The target is 2-iminobutanoate/2-iminopropanoate deaminase from Rattus norvegicus.

Target sequence: SSIIRKVISTSKAPAAIGAYSQAVLVDRTIYVSGQIGMDPSSGQLVPGGVAEEAKQALKNLGEILKAAGCDFTNVVKTTVLLADINDFGTVNEIYKTYFQGNLPARAAYQVAALPKGSRIEIEAIAVQGPFTTAGL

Starting minibinder sequence: GLSPQELENYFNALLNIMSNPKTKAAMEEAFPDEKISKEEFLSKLKKIAEEFKLGDYFLEMVEEMKKIVPEEDFKILRDRVHKELRQ

Predicted starting complex, target first:
Amino acid sequence: SSIIRKVISTSKAPAAIGAYSQAVLVDRTIYVSGQIGMDPSSGQLVPGGVAEEAKQALKNLGEILKAAGCDFTNVVKTTVLLADINDFGTVNEIYKTYFQGNLPARAAYQVAALPKGSRIEIEAIAVQGPFTTAGL
Amino acid sequence: GLSPQELENYFNALLNIMSNPKTKAAMEEAFPDEKISKEEFLSKLKKIAEEFKLGDYFLEMVEEMKKIVPEEDFKILRDRVHKELRQ
Repeated sequence: SSIIRKVISTSKAPAAIGAYSQAVLVDRTIYVSGQIGMDPSSGQLVPGGVAEEAKQALKNLGEILKAAGCDFTNVVKTTVLLADINDFGTVNEIYKTYFQGNLPARAAYQVAALPKGSRIEIEAIAVQGPFTTAGL
Repeated sequence: GLSPQELENYFNALLNIMSNPKTKAAMEEAFPDEKISKEEFLSKLKKIAEEFKLGDYFLEMVEEMKKIVPEEDFKILRDRVHKELRQ
């Protein structure tokens, strides 16, 4: 049978205006578009710098995961894009409050620029449960 | 016409705006009539975005909708917005 592909969207995260989707589900794997620290209702970056932007970006990611029947424990891969690599320590302390236990694979690196002048963008891949985590 | 995904994306952006009580109230006042034209709807939406200092991405959306959203797809969006505002 053919592979099932489904667009996931929620009005509780910034809408995908442009040639992309908030997230795409293929079988049980969810590919979530990069989230920046944008308040969905105002369409503006939240004030307070990278720490507040990280919190909002993770909140947006969480709403999209919820729309896919998932939460942060379903995330298996993250990519953390930074405007300035020196912000990594600050971002990591916030990141750790969302990703606990079986941690996702992660890449984190500095880029030349991020949308709307944001300081951080986070994209994620998640897998719908239930699943069993293998022991060592 | 627009794909179902494009239509849903535009509606979700409108829901983003309506998620704030102040902007929702402004939309309720601005759109009392189900028969509002596309041009009038988008003009009023732009004024709301400017008044409440919404991010440029909403202004960009209004300009895009003027160019590419056919009348038949606009009517679907308008009807969904009116349903949401009457709740």

All structures and outcomes here are model predictions, not experimental results.

Q: Is the S19Q variant predicted to be a weaker or stronger partner for the target?

A: Stronger, it appears. Ser19, on the binder's helix 1, only grazes target Ser41. Glutamine makes a hydrogen bond to the backbone of target Ser11, so its extra length probably bridges a gap that serine cannot. The mutation joins the parent sequence, the best design so far, from which each new variant is made.

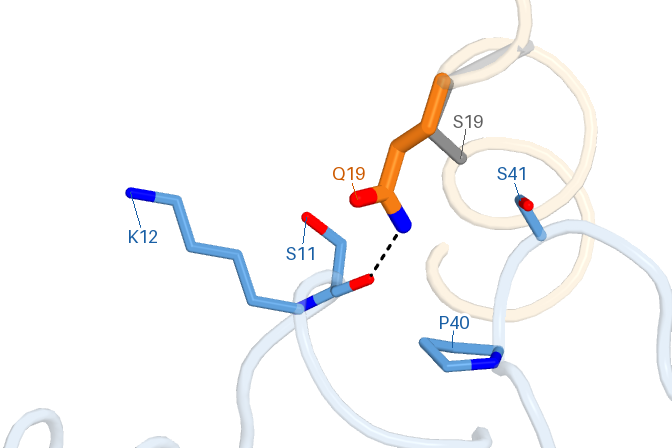
S19Q near target Ser11, Lys12, Pro40 and Ser41, with the old side chain gray, the new one orange and target residues blue. Here and below, any dashes link polar atoms that lie close in one sampled model; the text follows the consensus of the predictions, so the two can differ.

Q: I need a binder at least as good as the parent sequence. Does the I68K variant clear that bar?

A: Yes, it is predicted to match it. Neither isoleucine nor lysine keeps in contact with the target from this spot on helix 4, which may be why the added charge matters little. With nothing gained, the parent sequence keeps Ile68.

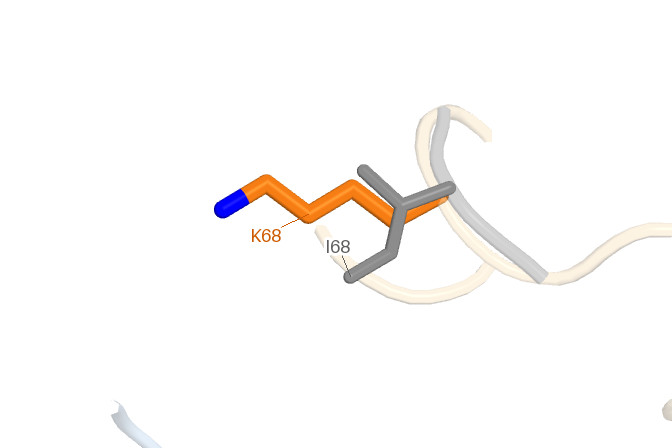
I68K, with no target residue near enough to draw.

Q: Is L54Y likely to strengthen predicted binding?

A: No, it is expected to weaken it greatly. Leu54 sits in a binder loop, lightly touching target Ser41, Ser42 and Gln44. With tyrosine, the binder can no longer be placed with confidence. The larger ring may not fit where the two loops meet.

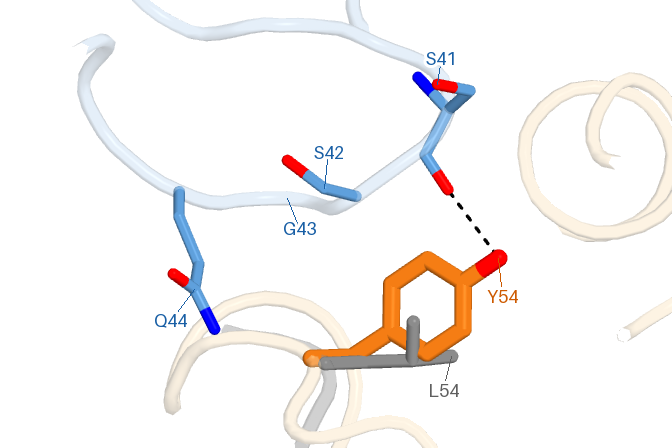
L54Y beside target Ser41, Ser42, Gly43 and Gln44.

Q: Is the F58Y variant modelled as a stronger binder than the parent sequence?

A: No, about equivalent. Phe58, on the binder's helix 4, rests against target Ser41, Ser42 and Gly43. Tyrosine packs against target Ile17, Ser42 and Gly43 and hydrogen-bonds to the backbone of Pro40. Next door, binder Tyr57 gains hydrogen bonds to target Tyr20 and the Ile17 backbone. These additions bring no clear benefit, so Phe58 stays.

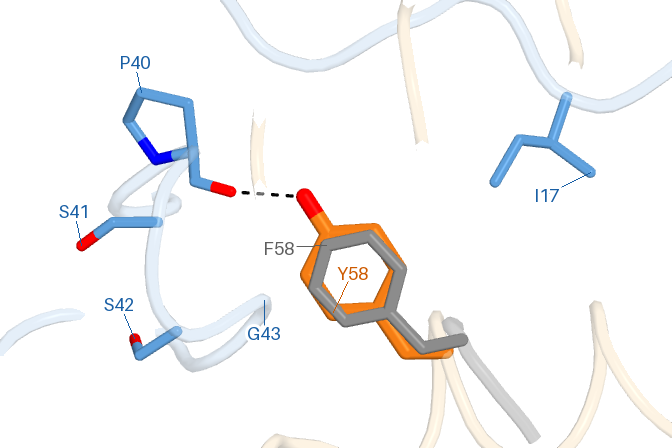
F58Y with target Ile17 and the stretch from Pro40 to Gly43.

Q: Can the E8Q+N16F variant out-bind the parent sequence in the predictions?

A: No, it falls far short. On the binder's helix 1, Glu8 only brushes target Ser9, but Asn16 hydrogen-bonds to the backbone of target Ser11, Ala13 and Ala15 and leans on Pro40. The variant has no reliable modelled placement. Phenylalanine cannot make those bonds, which is a plausible cause, though neither mutation is tested alone. Both are dropped.

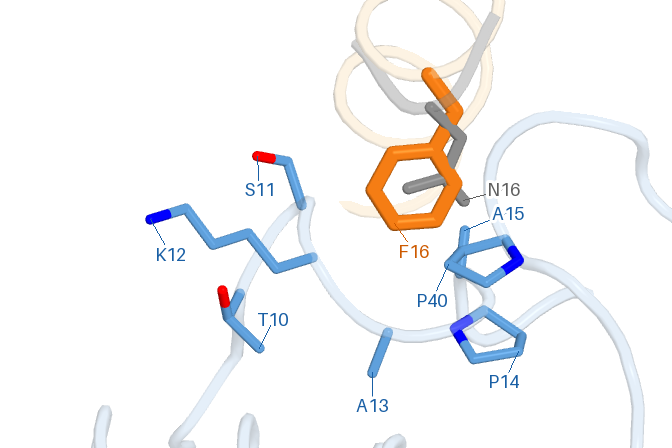
N16F among target residues Thr10 to Ala15 and Pro40.

Q: Does L54P make the binder a weaker or stronger partner in the model?

A: Much weaker, it appears. The binder's Leu54 lies lightly against the target loop around Ser42, and with proline the fit becomes uncertain. Its neighbors, Lys53 and Gly55, both hydrogen-bond to the target through their backbones. Proline restricts backbone geometry and may pull them out of line.

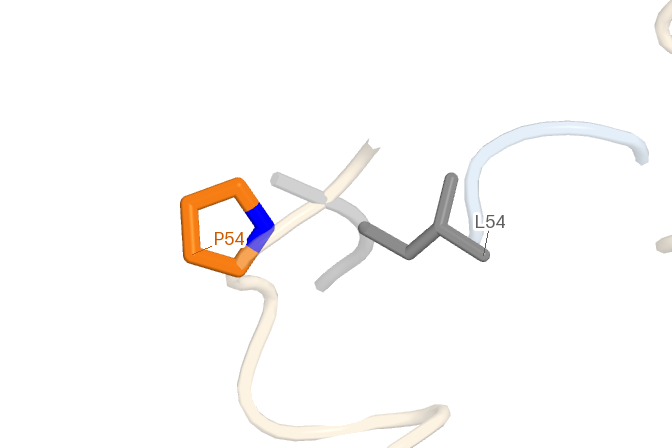
L54P, with the old binder overlaid on the new pose and no target residue close enough to show.

Q: Is the N20L+F58N variant at least as good as the parent sequence?

A: No, it is predicted to fall well below that bar. The binder's loop residue Asn20 just reaches target Ser41, while its Phe58 covers target Ser41 through Gly43. The double mutant yields no trustworthy complex. Losing the aromatic ring could be costly, but the two effects cannot be separated.

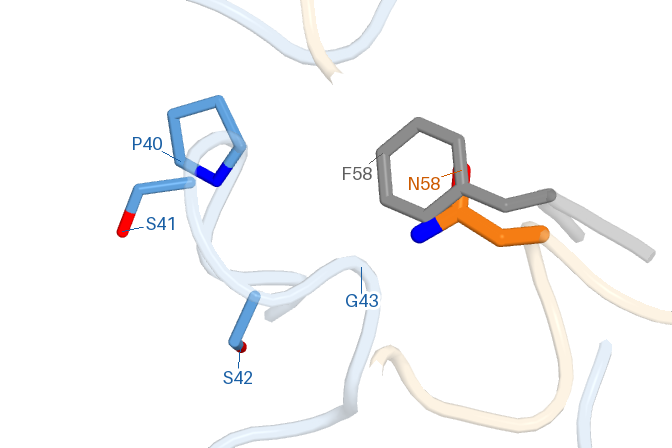
F58N facing target Pro40, Ser41, Ser42 and Gly43.

Q: Is Q5N+N12T expected to strengthen binding?

A: Yes, likely. Both sites lie on the binder's helix 1. Asn5 keeps glutamine's packing against target Val7 and adds a hydrogen bond to target Ser21. Binder Thr12 gives up asparagine's hydrogen bond to target Ser9 and instead packs against target Ala15. Either change could account for the gain, and both enter the parent sequence.

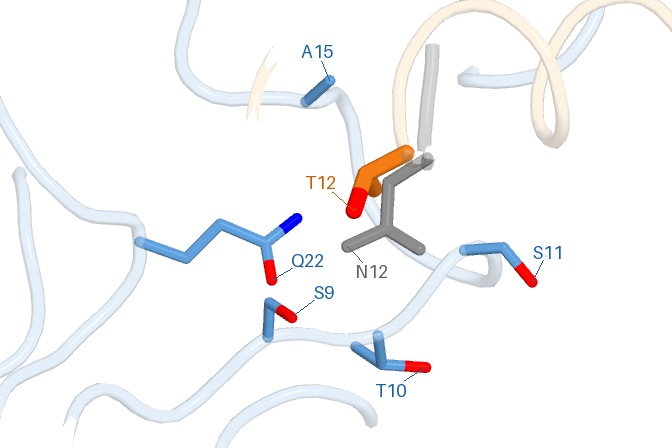
N12T near target Ser9, Thr10, Ser11, Ala15 and Gln22.

Q: Is the Q19S variant computed to be a weaker or stronger partner?

A: Weaker, it appears. Going back to serine trades the hydrogen bond to target Ser11's backbone for a glancing touch on target Ser41. This mirrors the earlier result and again suggests that reach helps here. The binder keeps Gln19.

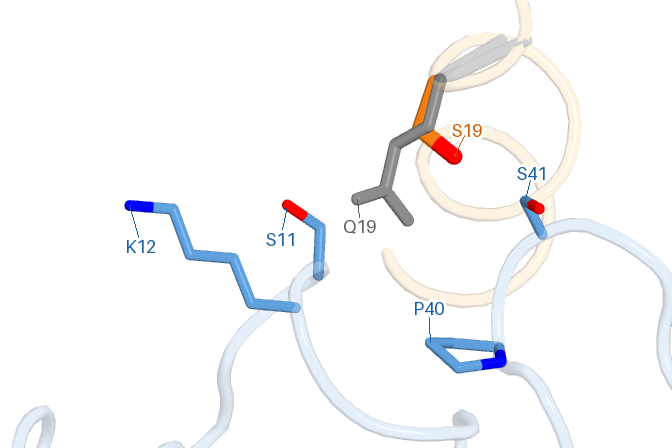
Q19S alongside target Ser11, Lys12, Pro40 and Ser41.

Q: With the parent sequence as the bar, does the K53Y variant clear it?

A: No, the prediction puts it far below. Lys53, in the binder's loop, hydrogen-bonds through its backbone to target Gln44, whereas the tyrosine variant cannot be positioned reliably. Tyrosine has the same backbone atoms, so that contact alone does not explain the loss.

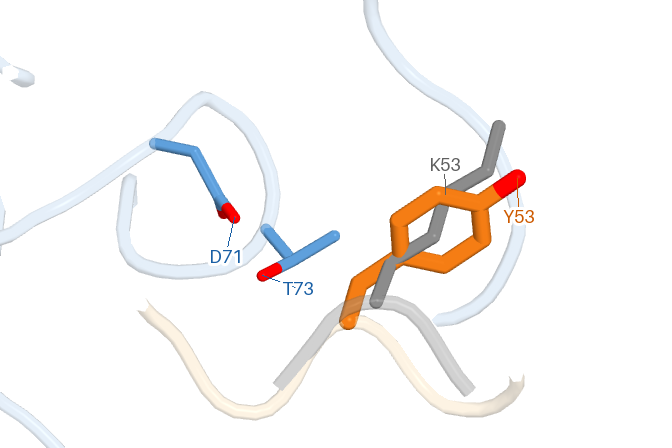
K53Y, with the old binder overlaid on the new pose and target Asp71 and Thr73 drawn.

Q: Is E50K+I68K likely to improve predicted affinity?

A: No, it probably lowers it sharply. Neither the binder's Glu50, on helix 3, nor its Ile68 holds a steady contact with the target, yet the modelled complex becomes uncertain. I68K alone is neutral in an earlier background, which casts suspicion on E50K or the combined shift toward positive charge. The contacts offer no explanation.

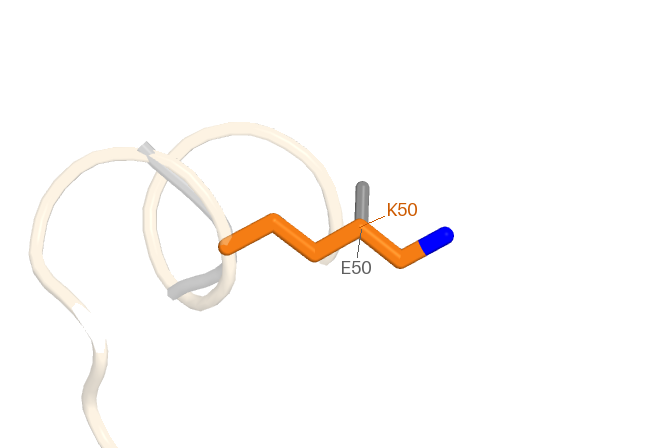
E50K, with the old binder superimposed on the new pose and no target residue within drawing range.

Q: Is the G55T variant predicted to bind more strongly than the parent sequence?

A: No, far more weakly. Gly55, in the binder's loop, forms a backbone-to-backbone hydrogen bond with target Ser42. With threonine, no dependable binding mode emerges. Glycine allows close approaches and backbone angles that a branched residue resists, and this loop may need that freedom.

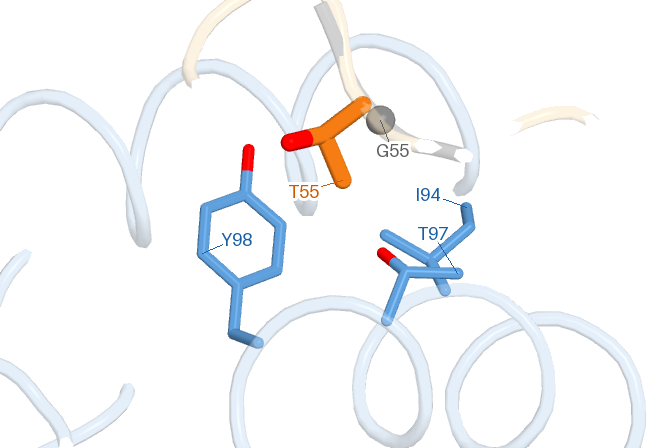
G55T, with the old binder overlaid on the new pose and target Ile94, Thr97 and Tyr98 drawn.

Q: Can the Q19S+S43A variant out-bind the parent sequence in the model?

A: No, it falls short. Binder position 43, on helix 3, has no lasting target contact as serine or alanine, while position 19 again loses its bond to target Ser11. New contacts elsewhere, including a hydrogen bond from binder Thr12 to target Ser9, do not compensate. Since Q19S also hurts alone, it is the likely cause.

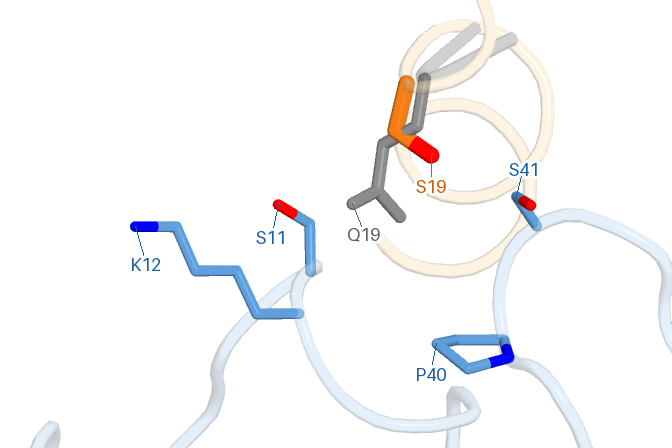
Q19S with target Ser11, Lys12, Pro40 and Ser41 around it.

Q: Should we expect the A13L variant to be a weaker or stronger partner?

A: Weaker, it appears. Ala13, on the binder's helix 1, sits against target Ile17. Leucine also reaches target Ala15, but binder Asn9 loses its hydrogen bond and packing with target Ala16, and binder Tyr57 loses its bond to target Ala15. The extra bulk seems to disturb the surrounding fit, so alanine stays.

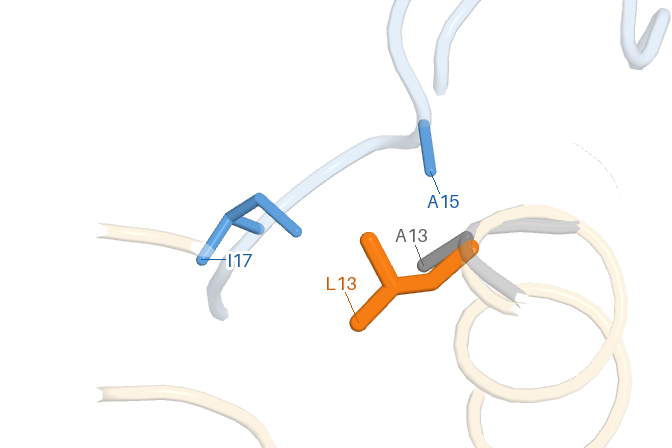
A13L next to target Ala15 and Ile17.

Q: Now that the parent sequence carries Q5N+N12T, does the F58Y variant at least match it?

A: No, it is predicted to fall short. Like phenylalanine, tyrosine lies against target Ser42 and Gly43, and it again adds a hydrogen bond to the backbone of target Pro40. That bond pays off in neither background, perhaps because the hydroxyl must shed water to form it.

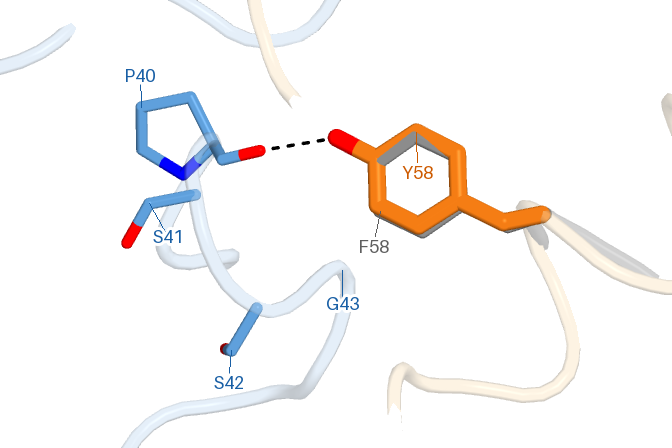
F58Y beside target Pro40, Ser41, Ser42 and Gly43.

Q: Is Y57I likely to strengthen computed binding?

A: Yes, likely. Tyr57, on the binder's helix 4, hydrogen-bonds to the backbone of target Ala15 and packs against Ile17 and Met38. Isoleucine gives up the bond, keeps that packing and adds contact with target Lys116, while binder Phe58 now reaches target Ile17. A compact hydrophobic side chain may suit this largely nonpolar patch better. Y57I joins the parent sequence.

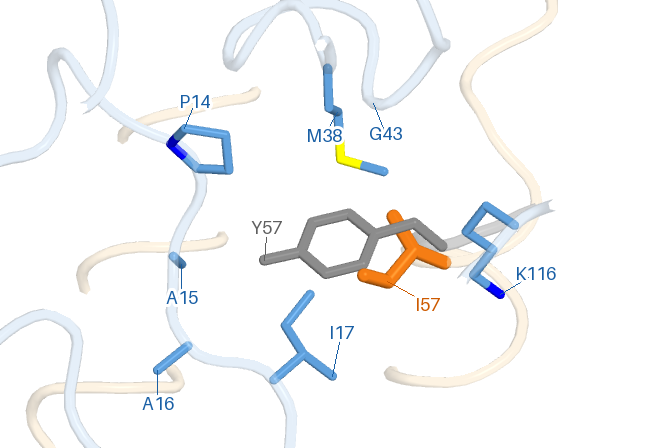
Y57I among target residues including Ala15, Ile17, Met38 and Lys116.

Q: Is the F11L variant a stronger predicted binder than the parent sequence?

A: No, equivalent. Neither residue keeps a target contact from this helix 1 position. Binder Gln19 loses its hydrogen bond to target Ser11 at no evident cost, so that bond may not be the whole reason glutamine is favored. The binder keeps Phe11.

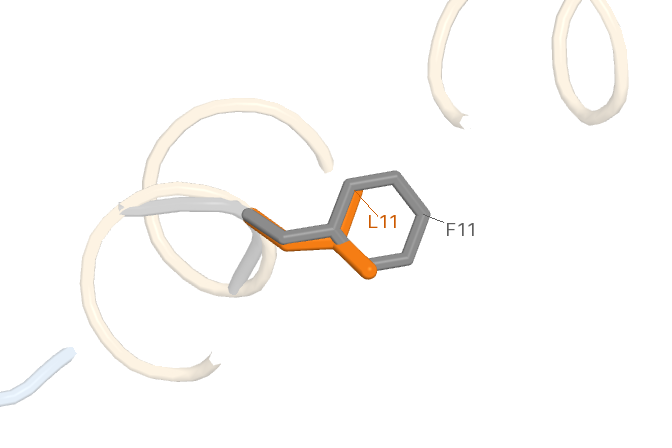
F11L, with no target residue close enough to appear.

Q: Can the T12N variant out-bind the parent sequence, as modelled?

A: No, it ties. Binder Thr12 packs against target Ser11 and Ala15, whereas asparagine restores the hydrogen bond to target Ser9. The even trade hints that Q5N drives the earlier joint gain, although the background has since changed. Thr12 stays.

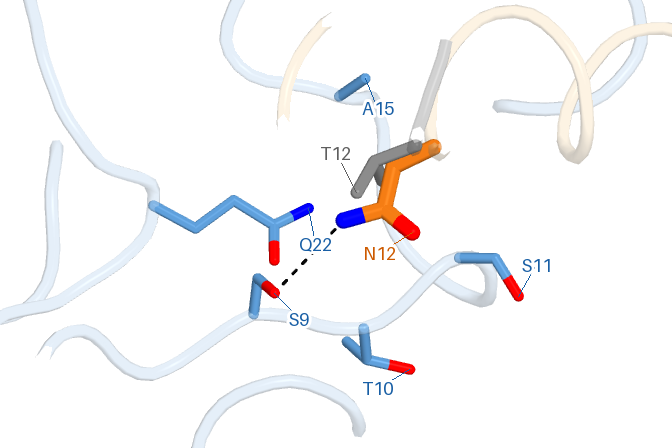
T12N beside target Ser9, Thr10, Ser11, Ala15 and Gln22.

The best design overall is Q5N+N12T+S19Q+Y57I. It is predicted to be far better than the start, and its interface is modelled with confidence.

Final sequence: GLSPNELENYFTALLNIMQNPKTKAAMEEAFPDEKISKEEFLSKLKKIAEEFKLGDIFLEMVEEMKKIVPEEDFKILRDRVHKELRQ

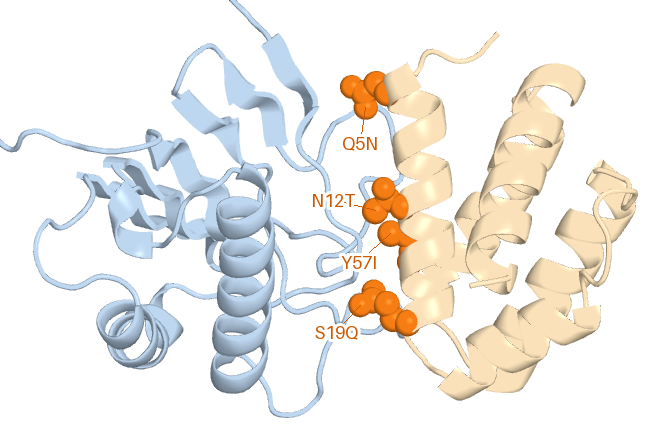
The whole final complex, with the target pale blue, the binder pale orange and side chains that differ from the start as orange spheres.

This target offers mostly loops, and the predictions favor meeting their exposed backbone with amide side chains on helix 1. Binder Asn9 bonds to target Ala16 and Tyr20, Asn16 to target Ser11, Ala13 and Ala15, and Gln19 to target Ser11. Binder Asn5 adds contacts with target Val7 and Ser21. Position 12 accepts threonine or asparagine, while position 13 does better with alanine than leucine.

On helix 4, the predictions favor hydrophobic packing, with binder Ile57, Phe58 and Met61 gathered around target Ile17. Nearby, binder Glu60, never varied, forms a salt bridge with target Lys116. The binder's Lys53, Leu54 and Gly55 loop is best kept intact against target Ser42 and Gln44. The predictions argue against shortening Gln19 to serine or adding a hydroxyl to Phe58 and, less directly, against replacing Asn16 or reversing the charge of Glu50.